# Designing a nanobody against a bacterial archease domain-containing protein

Target sequence: MTRFRKPYRLITHTADLGMEVRGMNLPDLFAQAGWSFFDIMMEARRIDLRQERPIAVKAPDREALLVAWLGELLYLFESRQLVFGMFTIQSLTSHTIQALGRGELFDSEKHGLKLAVKAVTYHQLRIWQEKGIWKARVIFDL

Starting nanobody (VHH): EVQLVESGGGLVQAGGSLRLSCVASGINSNILGMAWYRQPPGNERDWVATIIRKNINYADSVKGRFTVSRDNAKNTLYLQMNSLEPEDTATYYCWDLIRQIWGQGTLVTVSS

Predicted complex (target, then binder):
Amino acid sequence: MTRFRKPYRLITHTADLGMEVRGMNLPDLFAQAGWSFFDIMMEARRIDLRQERPIAVKAPDREALLVAWLGELLYLFESRQLVFGMFTIQSLTSHTIQALGRGELFDSEKHGLKLAVKAVTYHQLRIWQEKGIWKARVIFDL
Amino acid sequence: EVQLVESGGGLVQAGGSLRLSCVASGINSNILGMAWYRQPPGNERDWVATIIRKNINYADSVKGRFTVSRDNAKNTLYLQMNSLEPEDTATYYCWDLIRQIWGQGTLVTVSS
Repeated sequence: MTRFRKPYRLITHTADLGMEVRGMNLPDLFAQAGWSFFDIMMEARRIDLRQERPIAVKAPDREALLVAWLGELLYLFESRQLVFGMFTIQSLTSHTIQALGRGELFDSEKHGLKLAVKAVTYHQLRIWQEKGIWKARVIFDL
Repeated sequence: EVQLVESGGGLVQAGGSLRLSCVASGINSNILGMAWYRQPPGNERDWVATIIRKNINYADSVKGRFTVSRDNAKNTLYLQMNSLEPEDTATYYCWDLIRQIWGQGTLVTVSS
């Protein structure tokens, strides 16, 4: 019944689950990674864009920045019950990201917690470009 | 190519039970991670349950009434539905999380 393609596919690795996500450029890749992260855990299409939150993260390099980005989203979900259905990337360097996240408070009946992610890991972490499309591989600890 | 086929749907009175099956077939058809969804008449498809490895999660509306299990030797996923209510009326679909494929669906009608 879904009429659109998701920007990610799930991948398996030993005892853990991961994703391969795509974006048109690096800022888009980070936005799509954020959305995909929530869609793995819940029904992201059911997240209403009721409130905005600025999100800023720093890291030593681009790959570490992706893990730090998703880790901050996990932290906001765990500590503030915030879930996001849309990201606007305001700036992105190899060491920093500044974004505006739009979403609402988590509601288990509305969103459905399909899968709980324990941690975002560095295992086999990769960002690459393939035929003009940016991609990333991220493995989660469940 | 893997195919999913649901079965076990039908008409049942409120308070009754049904057991749905989803059989995976084809080359490399091993079940890796699966979910059940349902689509009530005239409505969107709703998440029901997910099983991946040993982790099982249920939608709030079915907790305690529905149980997911699987038989890896038969590449089959089950949904045991107890204490059925008219609101459970829907077409039930299985979904392969990794391969991103749907089954054809099986209709469950719960009469009051």

The target is a bacterial archease domain-containing protein, possibly just one domain of it. The site includes target strand residues Leu10, Thr12 and Leu17, loop residues Ala15, Glu43, Gly112 to Ala116 and Leu142, and helical residues Arg45, Arg46, Ser108 and Glu109. Numbering runs sequentially along each chain, not by an antibody scheme.

The nanobody's CDR2 loop meets target Ala15, Lys114 and Leu115, while CDR3 rests on target Leu10 and Thr12. Its framework adds salt bridges, hydrogen bonds and packing.

All structures and binding effects here are computed, and none has been measured. Each variant is made from, and compared with, the best design so far, called the template.

## Lysine in place of Leu97

Binder Leu97, in CDR3, rests against target Leu10. What does lysine do here?

It is expected to hurt greatly, and the complex can no longer be modelled with confidence. The likely cause is that a charged group replaces a hydrocarbon beside a nonpolar partner. Leu97 stays.

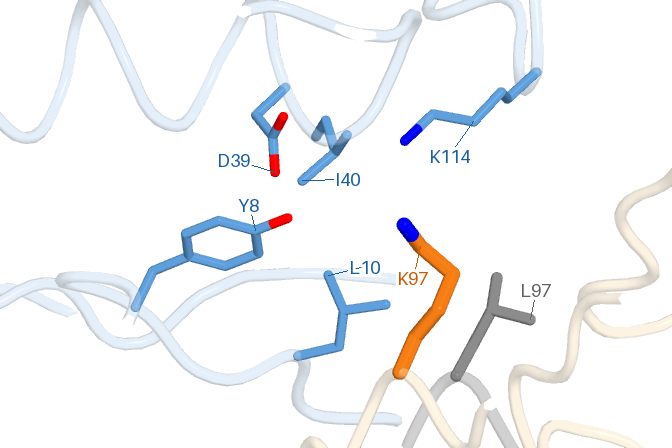
Lysine (orange) in place of binder Leu97 (gray), with target residues in blue, including Tyr8, Leu10 and Asp39. These views use one predicted model apiece and draw its polar contacts as dashes; the description keeps to bonds found in a majority of the models.

## Phenylalanine in place of Asn57

In CDR2, binder Asn57 lies against target Lys114 and hydrogen-bonds to its backbone. How does phenylalanine compare?

The calculation strongly disfavors it, and no reliable binding arrangement emerges. The ring is bulky and cannot reproduce the amide's hydrogen bonding, either of which could account for the result. The template is unchanged.

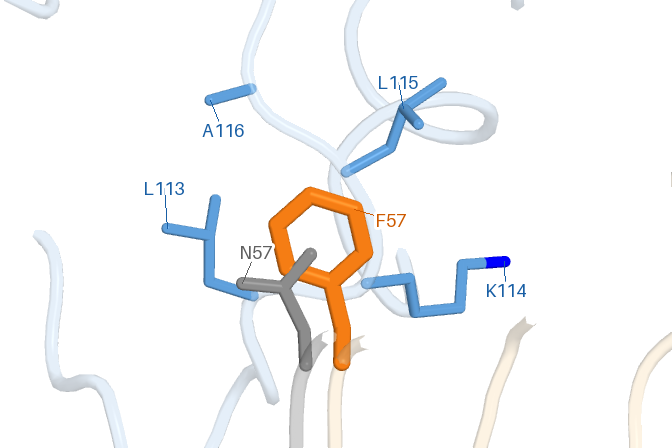
Phenylalanine in place of binder Asn57, with target Leu113 through Ala116.

## Leucine in place of Asn57

Leucine is close to asparagine in size. What happens when it takes over from binder Asn57 beside target Lys114?

This variant is a far poorer predicted binder, with no dependable placement on the target. Since both nonpolar substitutions fare badly, the missing polar group is a likelier explanation than bulk alone. Asn57 is retained.

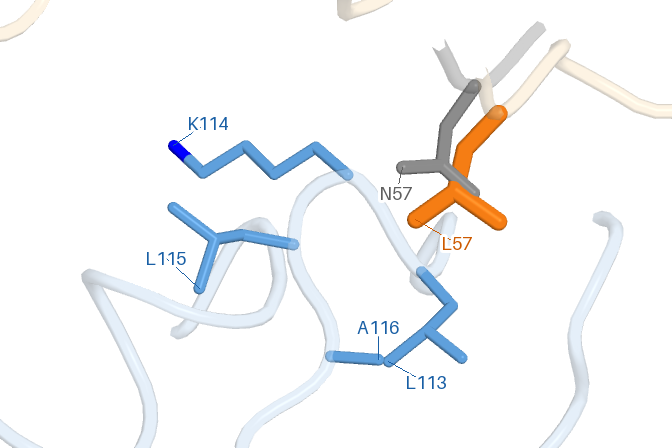
Leucine in place of binder Asn57, with target Leu113 through Ala116.

## Tryptophan in place of Thr50

Binder Thr50, in CDR2, only grazes target Lys114. What is the effect of the much larger tryptophan?

The predicted effect is strongly negative, and the nanobody's position becomes uncertain. Light contact need not mean spare room: this spot may suit only a compact side chain. Thr50 remains.

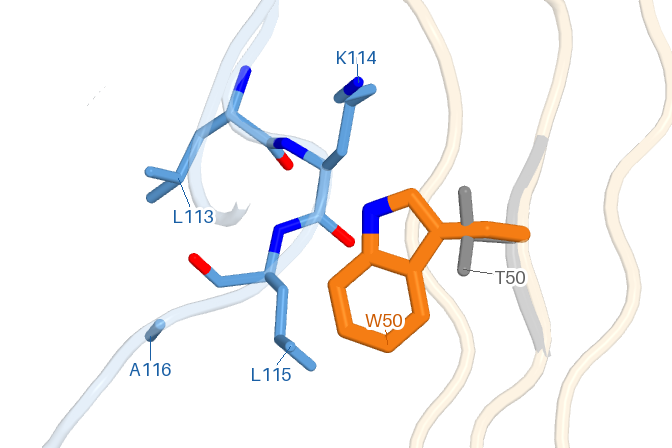
Tryptophan in place of binder Thr50, overlaid on the template's pose, with target Leu113 through Ala116.

## Proline in place of Arg53

Binder Arg53, in CDR2, touches target Ala15 and hydrogen-bonds to its backbone. How does the design respond to proline?

Predicted binding is about the same. Pro53 makes no consistent target contact, and binder Tyr37 loses its hydrogen bond to target Glu43. However, binder Thr50 gains a hydrogen bond to the target Lys114 backbone, and binder Ile52 reaches target Leu142. The gains may offset the losses. The template keeps Arg53.

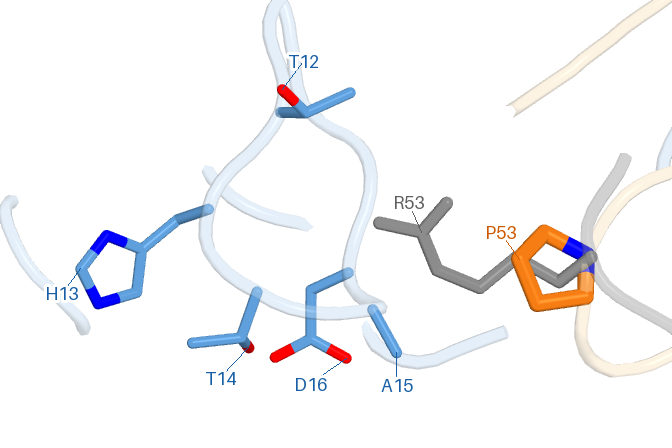
Proline in place of binder Arg53, with target Thr12 through Asp16.

## Tyrosine in place of Gly33

Binder Gly33, in CDR1, has no lasting contact with the target. What follows from putting tyrosine here?

The substitution is expected to help. Tyr33 settles against target Thr12 and Leu17, although binder Arg53 loses its hydrogen bond to the target Ala15 backbone. The ring probably covers strand surface that glycine leaves exposed, outweighing that loss. This variant becomes the template.

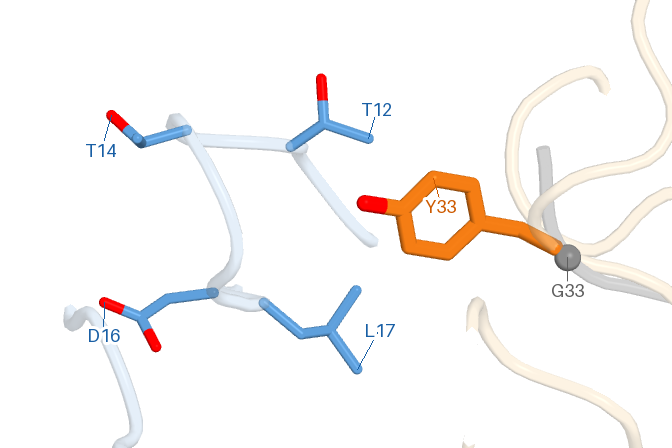
Tyrosine in place of binder Gly33, with target Thr12, Thr14, Asp16 and Leu17.

## Asparagine in place of Thr50

Binder Thr50 still just brushes target Lys114. How does asparagine, another small polar residue, fare?

It is heavily disfavored by the calculation, which finds no convincing complex. With both tryptophan and asparagine faring poorly, threonine's branched shape or hydroxyl may be what matters. Its hydrogen bond in the Pro53 variant fits that reading, though the template's faint contact does not explain so large an effect. Thr50 is kept.

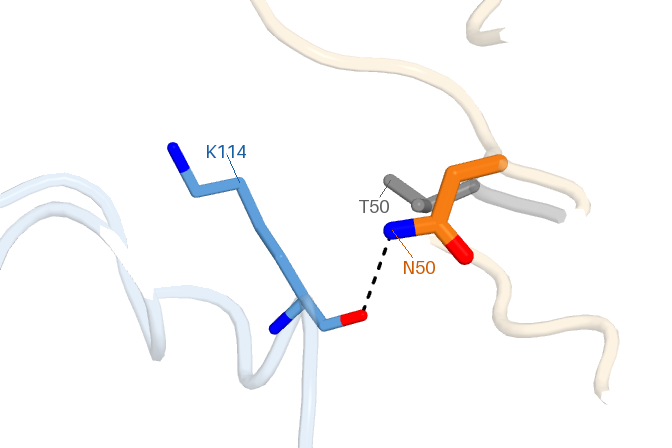
Asparagine in place of binder Thr50, with target Lys114.

## Leucine in place of Ile52

Binder Ile52, in CDR2, sits against target Leu115. Does switching to its isomer leucine matter?

Yes, the variant is a poorer predicted binder. Leu52 still meets target Leu115, but neighboring binder Arg53 loses its contact with target Ala15 and a hydrogen bond it makes in the template to the target Thr14 backbone. Moving the side chain's branch away from the backbone may shift the loop. Ile52 stays.

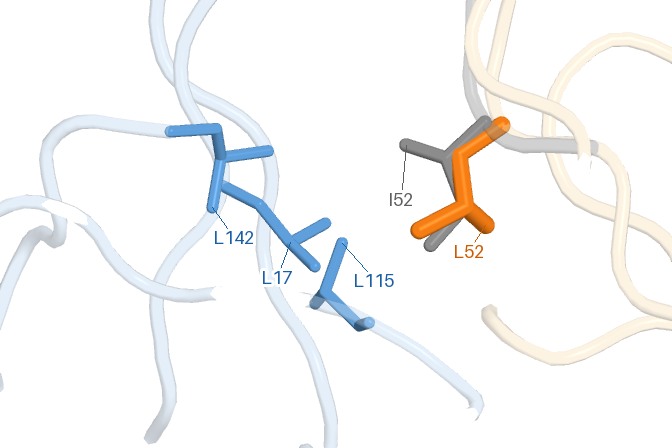
Leucine in place of binder Ile52, with target Leu17, Leu115 and Leu142.

## Glutamine in place of Asn55

Binder Asn55, in CDR2, makes no persistent target contact. What comes of glutamine, which is one methylene longer?

The predicted effect is positive. Gln55 lies against target Ala116 and hydrogen-bonds to its backbone. The extra length probably brings the amide within reach of the same target loop that binder Asn57 holds. Gln55 joins Tyr33 in the template.

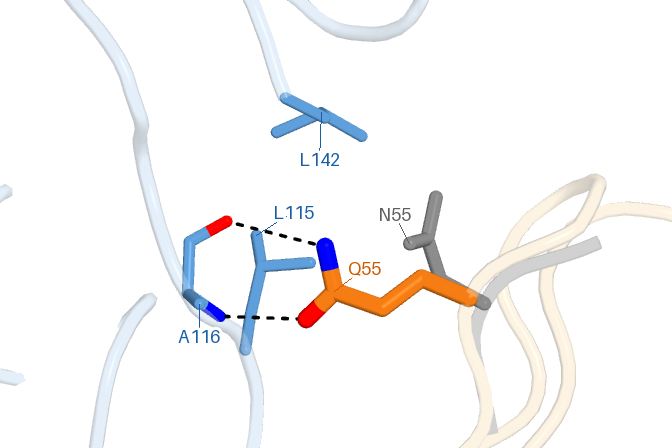
Glutamine in place of binder Asn55, with target Leu115, Ala116 and Leu142.

## Lysine in place of Ile52

What if binder Ile52, the partner of target Leu115, becomes a long, flexible lysine?

This is expected to hurt severely, and no trustworthy bound structure results. Target Leu115 and nearby Leu142 offer a hydrophobic surface, where a charge would probably give up water without finding a partner. The substitution is not carried forward.

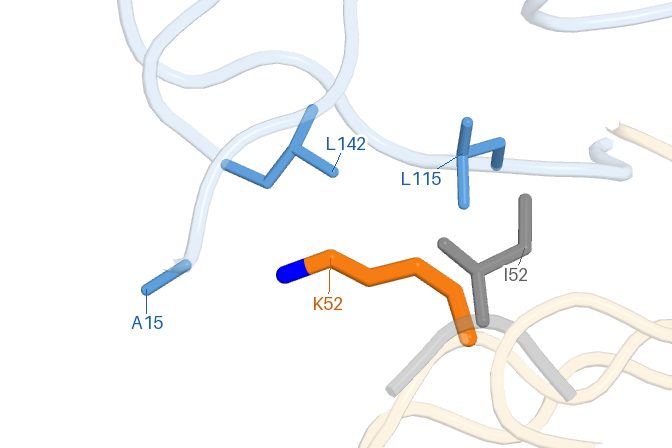
Lysine in place of binder Ile52, with target Ala15, Leu115 and Leu142.

## Valine in place of Ile52

Valine has one carbon fewer than binder Ile52. How does it do opposite target Leu115?

It is favored by the calculation. Val52 keeps the contact with target Leu115, so the contacts alone do not explain the gain. Unlike leucine and lysine, valine shares isoleucine's branching at the beta carbon, and it may preserve the local shape while fitting more easily. The template now carries Tyr33, Val52 and Gln55.

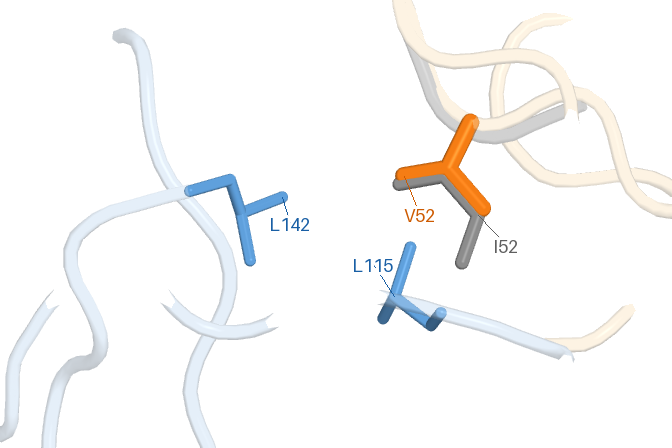
Valine in place of binder Ile52, with target Leu115 and Leu142.

## Methionine in place of Leu97

Binder Leu97 leans on target Leu10. What does unbranched methionine do in its place?

The predicted effect is roughly neutral. Met97 still touches target Leu10, and binder Tyr33 and Arg53 gain hydrogen bonds to the target His13 backbone without an evident net benefit. Set beside the lysine result, this suggests that nonpolar character matters more here than exact shape. The template retains Leu97.

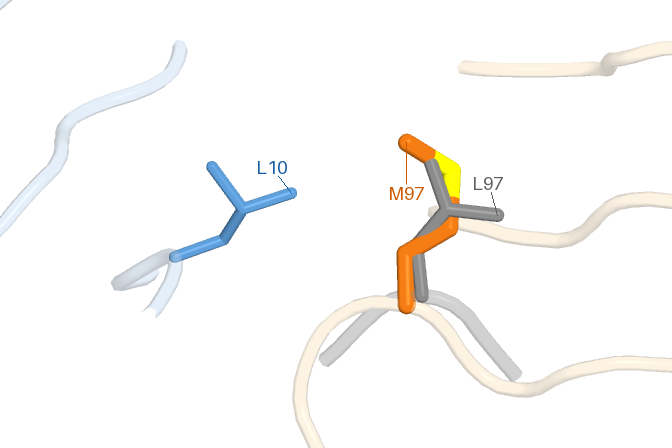
Methionine in place of binder Leu97, with target Leu10.

## Arginine in place of Tyr33

Binder Tyr33 covers target Thr12 and Leu17. How does arginine compare?

It gives a poorer predicted binder. Arg33 maintains contact with target Thr12 but not Leu17. A flexible, charged chain is probably a worse cover than a ring for that hydrophobic side chain. Tyr33 remains.

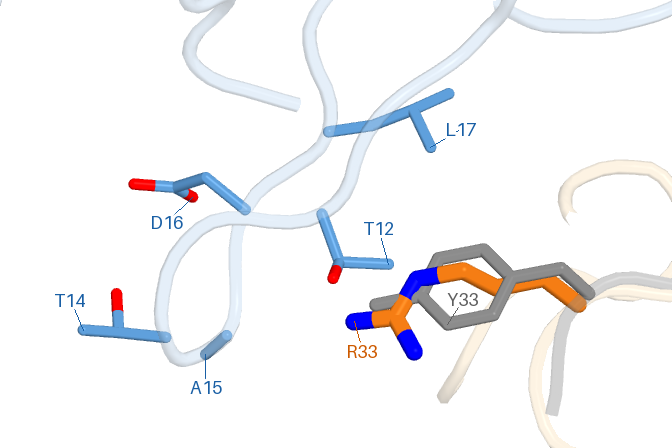
Arginine in place of binder Tyr33, with target residues including Thr12, Asp16 and Leu17.

## Phenylalanine in place of Tyr33

Phenylalanine is tyrosine without the hydroxyl. What happens when it replaces binder Tyr33 against target Thr12 and Leu17?

The calculation shows no clear preference. Phe33 touches the same target residues. Together with the glycine and arginine results, this points to the aromatic ring as the useful part. The template stays as it is.

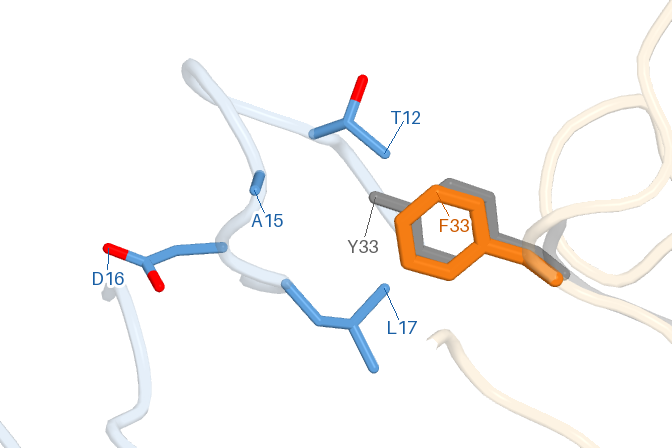
Phenylalanine in place of binder Tyr33, with target Thr12, Ala15, Asp16 and Leu17.

## Glutamine in place of Arg53

In the current template, binder Arg53 rests on target Ala15. What is the effect of uncharged glutamine?

It is expected to make little difference. Gln53 trades that packing for a hydrogen bond to the target Ala15 backbone. Since proline is also tolerated in an earlier template, the interface seems to depend little on this side chain. Arg53 is kept.

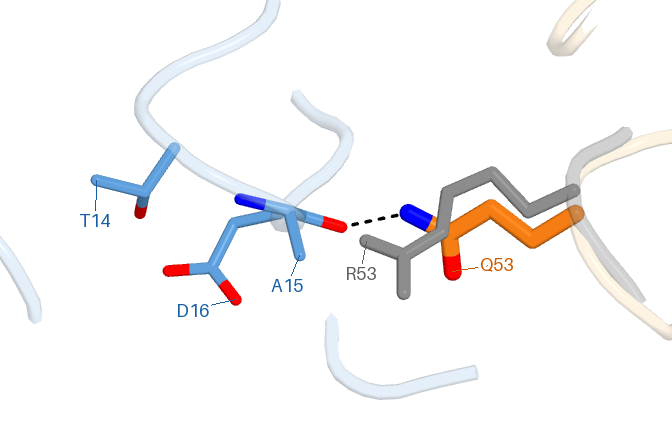
Glutamine in place of binder Arg53, with target Thr14, Ala15 and Asp16.

## The resulting design

Best design overall: EVQLVESGGGLVQAGGSLRLSCVASGINSNILYMAWYRQPPGNERDWVATIVRKQINYADSVKGRFTVSRDNAKNTLYLQMNSLEPEDTATYYCWDLIRQIWGQGTLVTVSS

It carries tyrosine in place of Gly33, valine in place of Ile52 and glutamine in place of Asn55. It is a far better predicted binder than the starting nanobody, and its interface is modelled with confidence.

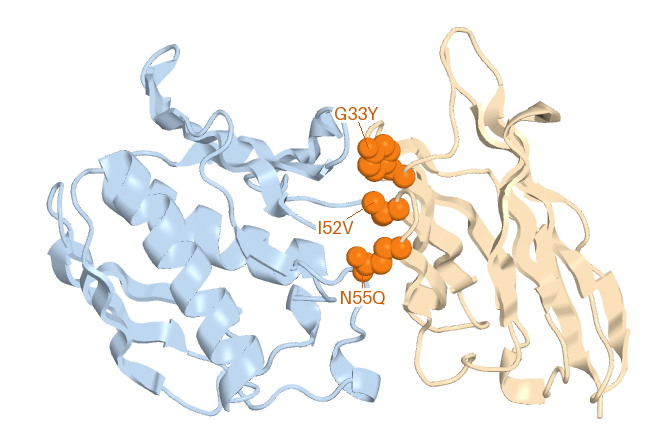
The final complex, with the target pale blue, the binder pale orange and the substituted side chains Tyr33, Val52 and Gln55 as orange spheres.

## What this target wants from a binder

On the target's hydrophobic patches, the predictions favor matching nonpolar surfaces. Binder position 33 does best with an aromatic ring over target Thr12 and Leu17, and position 52 with a small, beta-branched valine against target Leu115. Leucine or methionine at binder position 97 covers target Leu10, alongside binder Ile98.

Along the target's loop backbone, the predictions favor polar side chains of suitable reach. In the final model, binder Thr50 and Asn57 hydrogen-bond to target Lys114, and binder Gln55 to target Ala116. Binder position 53 is more permissive.

The framework also contributes, although no variant tests it. Binder Glu44 and Asp46 form salt bridges with target Arg45 and Arg46, respectively. Binder Trp47 lies across target Gly112 to Lys114, and binder Asp60 hydrogen-bonds to target Ser108 and the Glu109 backbone.

The predictions argue against positive charge at binder positions 33, 52 and 97, leucine at 52, nonpolar replacements for Asn57, and tryptophan or asparagine in place of Thr50.